# Substitutions in a minibinder against a Pseudomonas lectin domain

The target is a calcium-mediated lectin domain-containing protein from Pseudomonas.

Target sequence: MSEHSGLLLSNGYLAVGIGNSFFVSEDLTVIHTSQLLRIEAPGTGNSAGKFIITVNNPGNGGTAIPVGPGNPSQLTYERYGYPTRHAGSGSITFVWDPTRKTLDATFEAVLVPVAQYPAVKLTDGAIRYFE

Starting binder sequence: MSGSEYAEAIARRFIREVERRRGSRLSREEENYIINLFAHARFLALSRMGGKRERMLRALRRLREVFPEVTEEDVERLVEELSR

All structures and binding effects described here are computed predictions, not measurements.

## The strands and loop around target Thr106 and Asp124

The first step changes binder Arg58 to Gly, in helix 3, and predicted binding is unchanged. Arginine forms a salt bridge with target Asp124, and glycine gives it up at no apparent cost. The starting design remains the template, the best design so far, on which each step is made.

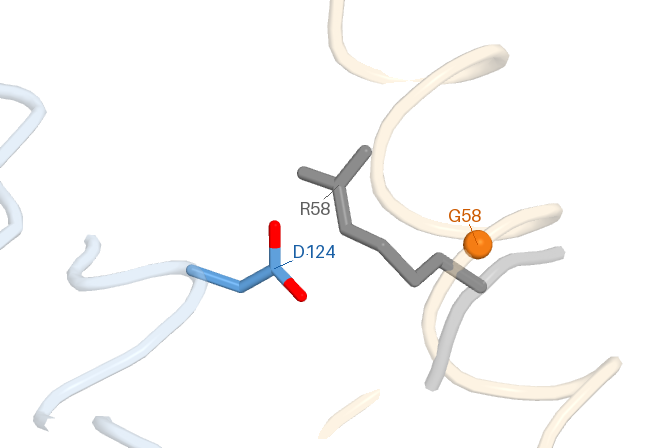
Binder Arg58 to Gly near target Asp124, with the old side chain in gray, the new one in orange and target residues in blue. These views use one predicted model apiece and draw its polar contacts as dashes; the text counts only contacts that most of the models share.

Changing binder loop residue Met49 to Phe also leaves predicted binding about the same. Both side chains rest on target Thr93, Asp104, Ala105 and Thr106, suggesting that either hydrophobic group can cover this patch. The template keeps methionine.

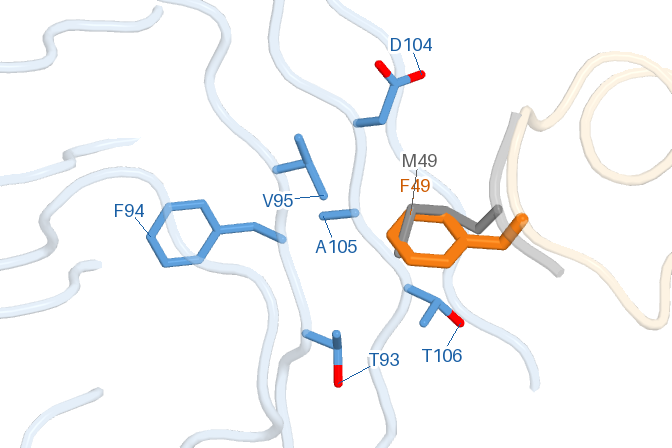
Binder Met49 to Phe, with target Thr93, Asp104, Ala105 and Thr106.

With binder Arg58 to Ala, predicted binding is reduced, so arginine stays. The salt bridge to target Asp124 disappears, but glycine loses it too without penalty. The contacts do not explain the difference.

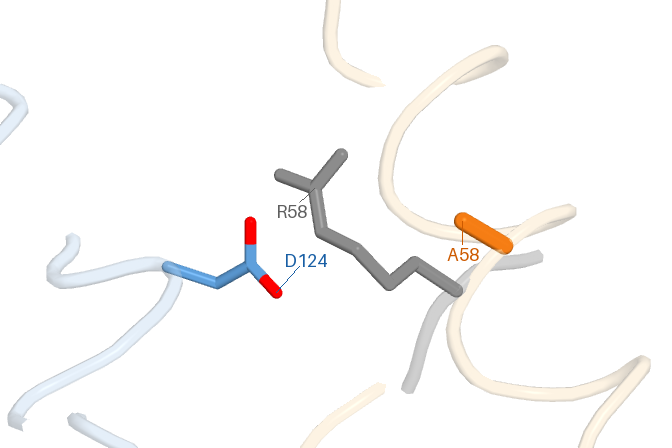
Binder Arg58 to Ala beside target Asp124.

## Helix 2 and the following loop, from target Phe22 to Ala126

Binder Leu37 to Ala, in helix 2, improves predicted binding and enters the template. Alanine still touches target Phe22, while new hydrogen bonds link binder Tyr33 to the backbone of target Asn20 and binder Arg62 to target Thr123. The smaller side chain may let its neighbours settle more closely against the target.

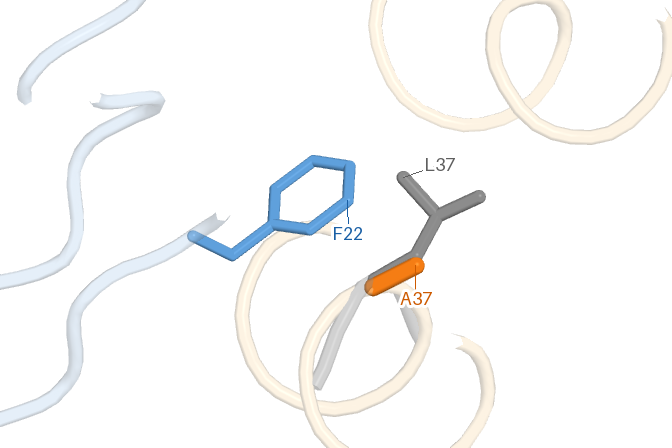
Binder Leu37 to Ala beside target Phe22.

The next step pairs binder Leu44 to Lys with Ser47 to Phe, and predicted binding is weaker. Where leucine simply lies against target Asp124, lysine forms a salt bridge and bonds to its backbone. Phe47 keeps serine's main-chain hydrogen bond to target Tyr13 and adds packing against target Ala105, Thr106, Ala126 and Ile127. However, binder His40 loses its hold on target Asp124, and binder Met49 leaves target Thr106. The new contacts may displace more useful ones, and neither substitution is kept.

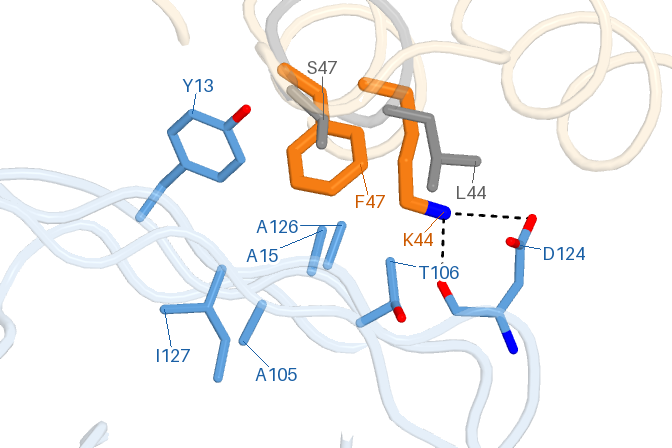
Binder Leu44 to Lys and Ser47 to Phe, with target Tyr13, Thr106, Asp124 and Ala126.

## The rim at target Asn46, Glu26 and Asp124

Predicted binding is unchanged by binder Asn32 to Tyr, in helix 2. Tyrosine stays against target Asn46 but lacks asparagine's hydrogen bond to it, which suggests that this bond is dispensable. The template stays as it is.

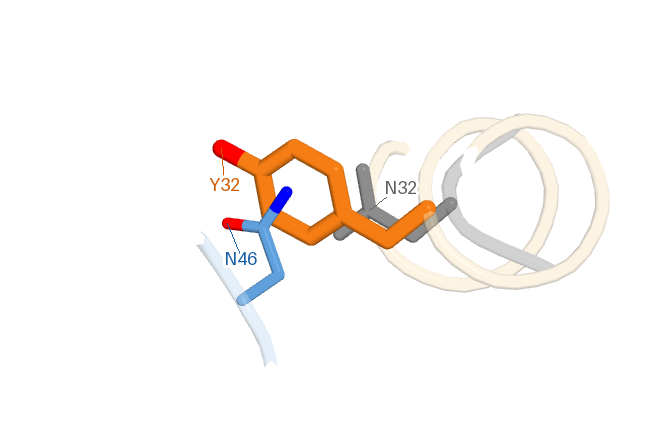
Binder Asn32 to Tyr beside target Asn46.

In helix 1, binder Gly3 to Ile reduces predicted binding and is dropped. Glycine only grazes target Leu8, Leu9 and Glu26. Isoleucine reaches target Tyr13, and the backbones of binder Ile3 and Ser4 gain hydrogen bonds to target Glu26. These apparent gains leave the decline unexplained.

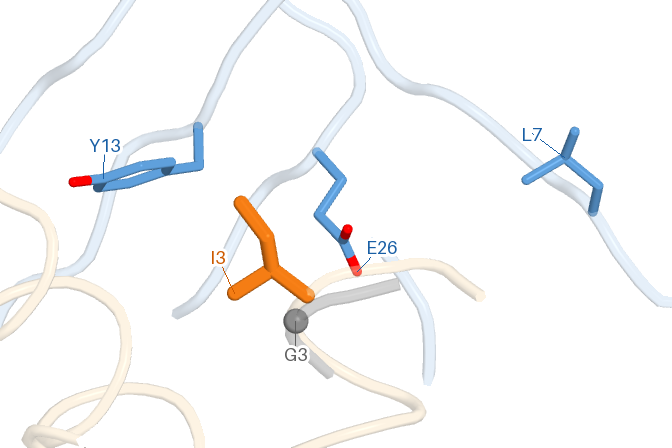
Binder Gly3 to Ile, with target Leu7, Tyr13 and Glu26.

Binder Arg58 to Tyr gives weaker predicted binding, and arginine is again retained. The salt bridge to target Asp124 gives way to a glancing contact. Binder Tyr33 and Ala37 also come away from target Phe22, and binder Asn32 loses its hydrogen bond to target Asn46, so the ring may disturb how helix 2 sits.

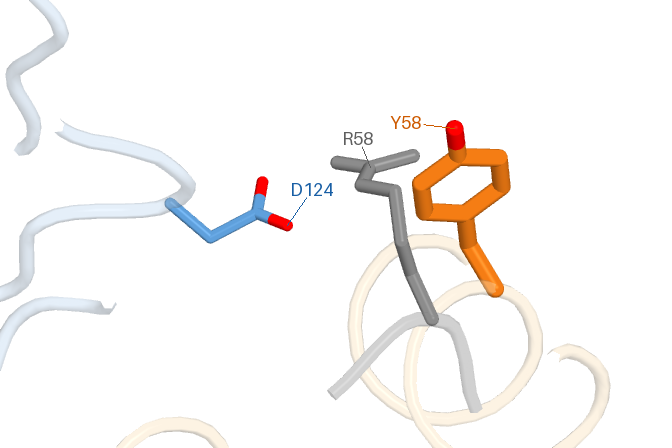
Binder Arg58 to Tyr beside target Asp124.

## The binder loop facing target Asp104 to Thr106

Together, binder Met1 to Leu and Ser47 to Phe greatly reduce predicted binding, and both are discarded. The binder's first residue loses its backbone pairing with target Leu8. Phe47 again adds packing against target Ala105, Thr106 and Ala126, but binder His40 and Leu44 stop packing against target Asp124, and the backbone of binder Leu46 loses its bond to target Arg128. Both steps containing Phe47 disrupt nearby contacts, hinting at crowding, though neither tests it alone.

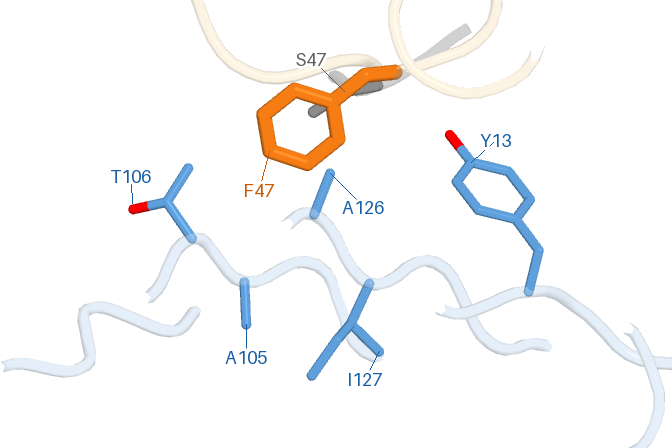
Binder Ser47 to Phe, with target Tyr13, Ala105, Thr106 and Ala126.

Binder Arg48 to Asp with Met49 to Asn also makes predicted binding far weaker. In the template, Arg48 lies against target Asp104 and Arg128, forming a salt bridge with the former. Aspartate instead puts a negative charge beside that acid. Of the target patch that methionine covers, the shorter, polar Asn49 reaches only Thr106. Repulsion and lost packing could both contribute, and neither substitution is carried forward.

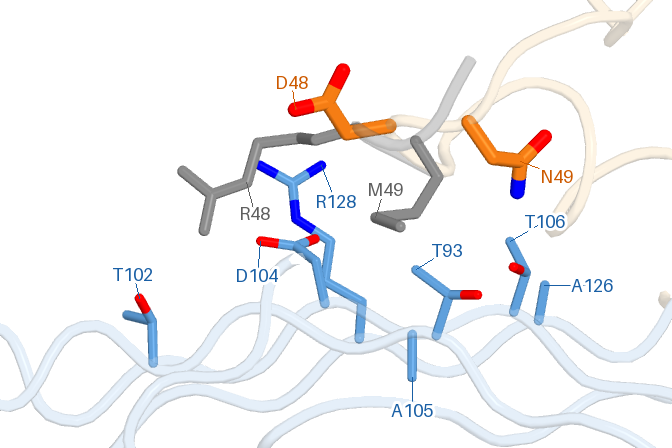
Binder Arg48 to Asp and Met49 to Asn, with target Thr93, Asp104, Thr106 and Arg128.

## The flanks at target Asn20 and Asp104

Predicted binding is stronger with binder Tyr33 to Trp, which joins the template. Tryptophan preserves both the hydrogen bond to the backbone of target Asn20 and the packing against target Phe22. Its larger ring may cover this surface better while still offering a hydrogen bond donor. The contacts alone do not show why it helps, since binder His40 loses packing with target Asp124 and binder Arg62 its bond to target Thr123.

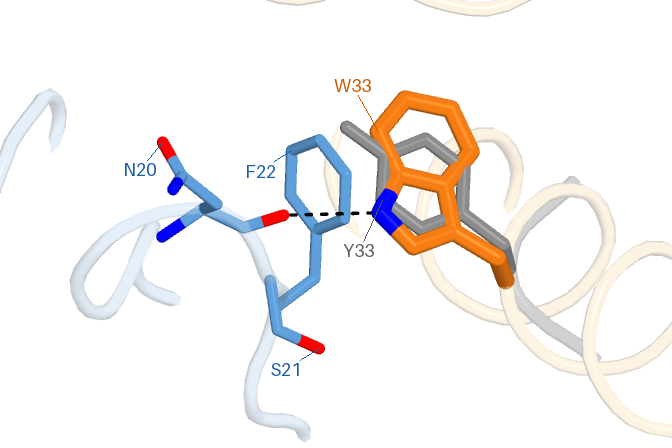
Binder Tyr33 to Trp, with target Asn20, Ser21 and Phe22.

Combining binder Arg48 to Asp with Arg62 to Asp sharply reduces predicted binding, so both arginines stay. In the template, Arg48 lies along target Asp104 and Arg128, while Arg62 touches target Asn20 and bonds to the backbone of target Gly19. The variant cannot be placed reliably on the target, so its contacts are unknown. Repulsion from target Asp104 is again plausible, but unproven.

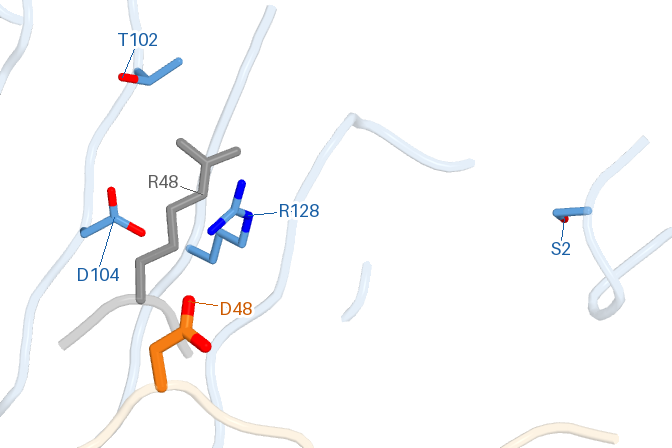
Binder Arg48 to Asp, with target Asp104 and Arg128.

## The central strands around target Ala15 and Glu26

Binder Asn32 to Asp and Phe43 to His, both in helix 2, together improve predicted binding and pass into the template. Histidine retains phenylalanine's packing against target Tyr13, Ala15, Val24 and Glu26 and its main-chain bond to Tyr13, while its polar ring adds a hydrogen bond to Glu26. The backbones of binder Gly3 and Ser4 also bond to that glutamate, and binder Asn36 meets target Phe22. Asp32 largely lets go of target Asn46. The gains cluster around target Glu26, but the effects of the two substitutions cannot be separated.

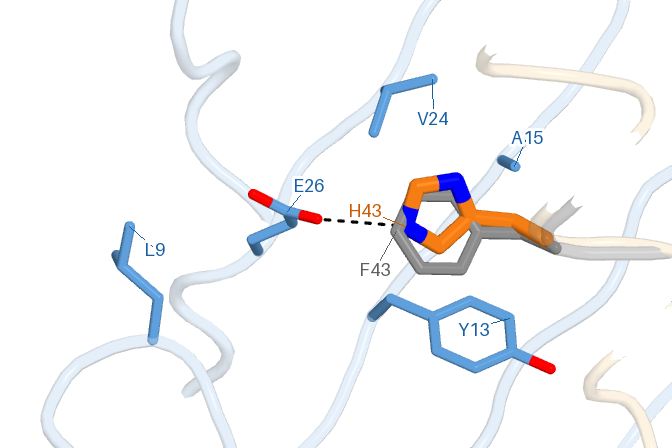
Binder Phe43 to His, with target Tyr13, Ala15, Val24 and Glu26.

After binder His40 to Phe, predicted binding is much the same, and histidine stays. Phenylalanine keeps the packing against target Ala15, Val16 and Phe22 and extends it to Gly17 and Asp124, but cannot hydrogen-bond to the Asp124 backbone. Binder His43, Leu44 and Met49 each lose some packing, so gains and losses may cancel.

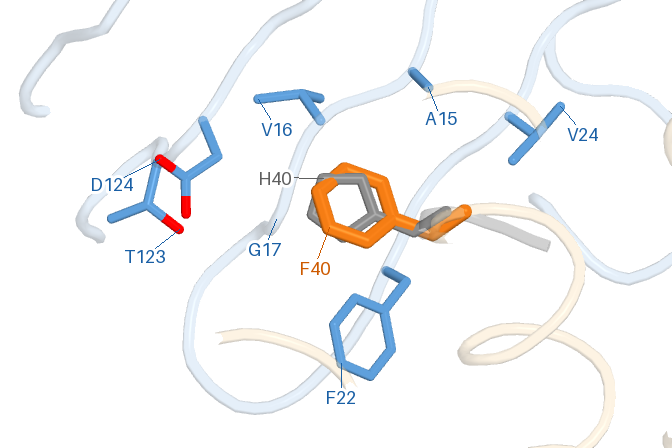
Binder His40 to Phe, with target Ala15, Val16, Gly17, Phe22 and Asp124.

## The surface around target Gly19 to Phe22

Reverting binder Ala37 to Leu weakens predicted binding, so alanine remains. Either residue touches target Phe22, and no change in contacts accounts for the result. Still, alanine is now favored in two different templates, which suggests that space here is limited.

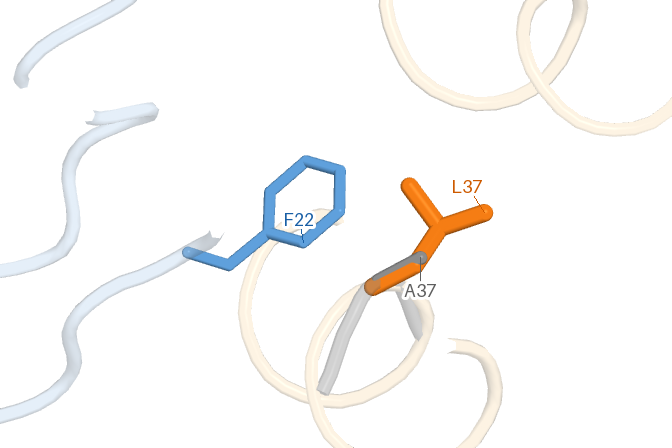
Binder Ala37 to Leu beside target Phe22.

Binder His40 to Met with Arg62 to Asn leaves predicted binding unchanged, and neither is adopted. Methionine covers target Ala15, Val16 and Phe22 as histidine does, and trades the hydrogen bond at target Asp124 for packing. Asn62 keeps contact with target Phe22 but loses Gly19 and Asn20. The original hydrogen bonds appear replaceable.

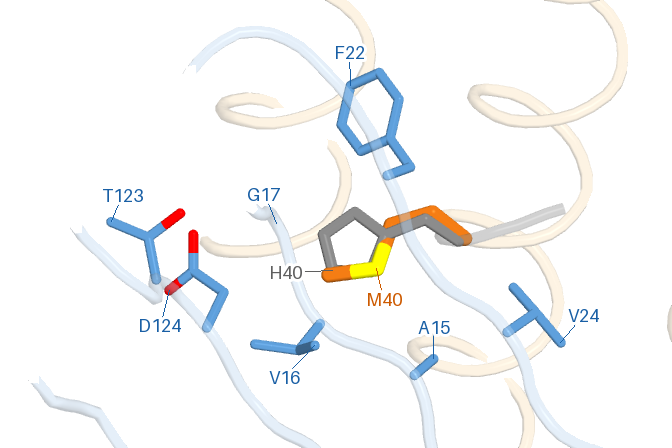
Binder His40 to Met, with target Ala15, Val16, Phe22 and Asp124.

With binder Trp33 to Glu, predicted binding is far weaker, and the template keeps tryptophan. Glutamate finds a hydrogen bond to target Ser21 but gives up both the packing against target Phe22 and the bond to the target's Asn20 backbone. A charged side chain seems a poor replacement for a broad ring on this aromatic surface.

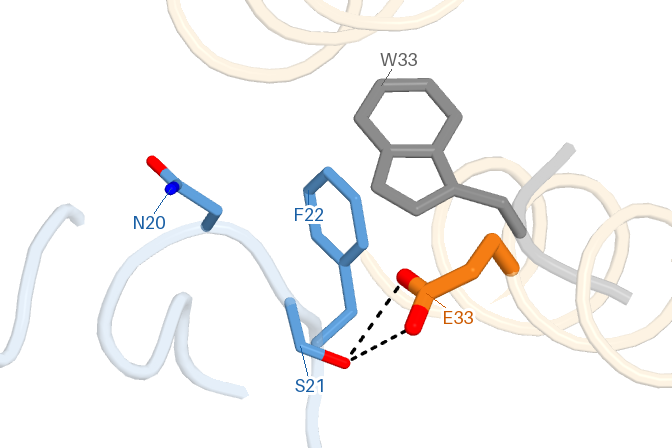
Binder Trp33 to Glu, with target Asn20, Ser21 and Phe22.

In helix 3, binder Arg62 to Phe and Glu65 to Val leave predicted binding essentially unchanged and are not kept. Phe62 touches target Phe22 without arginine's contacts to target Gly19 and Asn20, while neither residue at binder position 65 engages the target consistently. Both positions appear tolerant of this exchange.

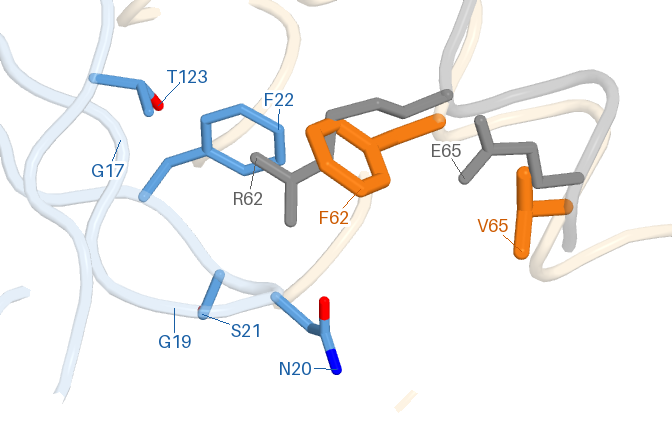
Binder Arg62 to Phe and Glu65 to Val, with target Gly19, Asn20 and Phe22.

## The interface as a whole

The best design carries Asn32 to Asp, Tyr33 to Trp, Leu37 to Ala and Phe43 to His. Its predicted binding is far stronger than that of the starting design, and its interface is modelled with confidence.

Final binder sequence: MSGSEYAEAIARRFIREVERRRGSRLSREEEDWIINAFAHARHLALSRMGGKRERMLRALRRLREVFPEVTEEDVERLVEELSR

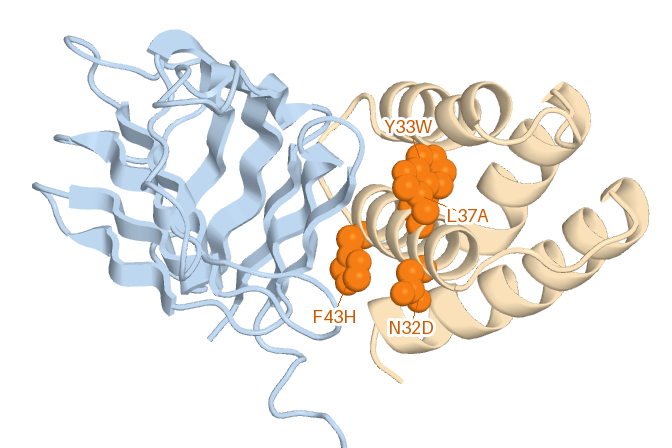
The final complex, with the target in pale blue, the binder in pale orange and side chains that differ from the start as orange spheres.

The predictions favor an interface carried by binder helix 2 and the loop after it. Around target Phe22, they prefer a large aromatic hydrogen bond donor at binder position 33, with tryptophan ahead of tyrosine, and a small alanine at 37. Binder position 40 accepts histidine, phenylalanine or, in a paired change, methionine, all of which cover target Ala15, Val16 and Phe22. At binder position 43, histidine offers both packing and a hydrogen bond to target Glu26, although its benefit is seen only alongside binder Asp32.

In the binder loop, the predictions support keeping a small Ser47, a positive Arg48 near target Asp104, and methionine or phenylalanine at 49. The evidence for the first two comes only from paired substitutions. In helix 3, arginine is a sound choice at 58, though glycine matches it, and 62 tolerates asparagine or phenylalanine in the pairs tried.

On the binder, the predictions argue against glutamate at 33, leucine at 37, isoleucine at 3, alanine or tyrosine at 58, and the combinations containing Phe47 or Asp48. Extra contacts alone do not ensure stronger predicted binding, particularly when neighbouring residues lose theirs.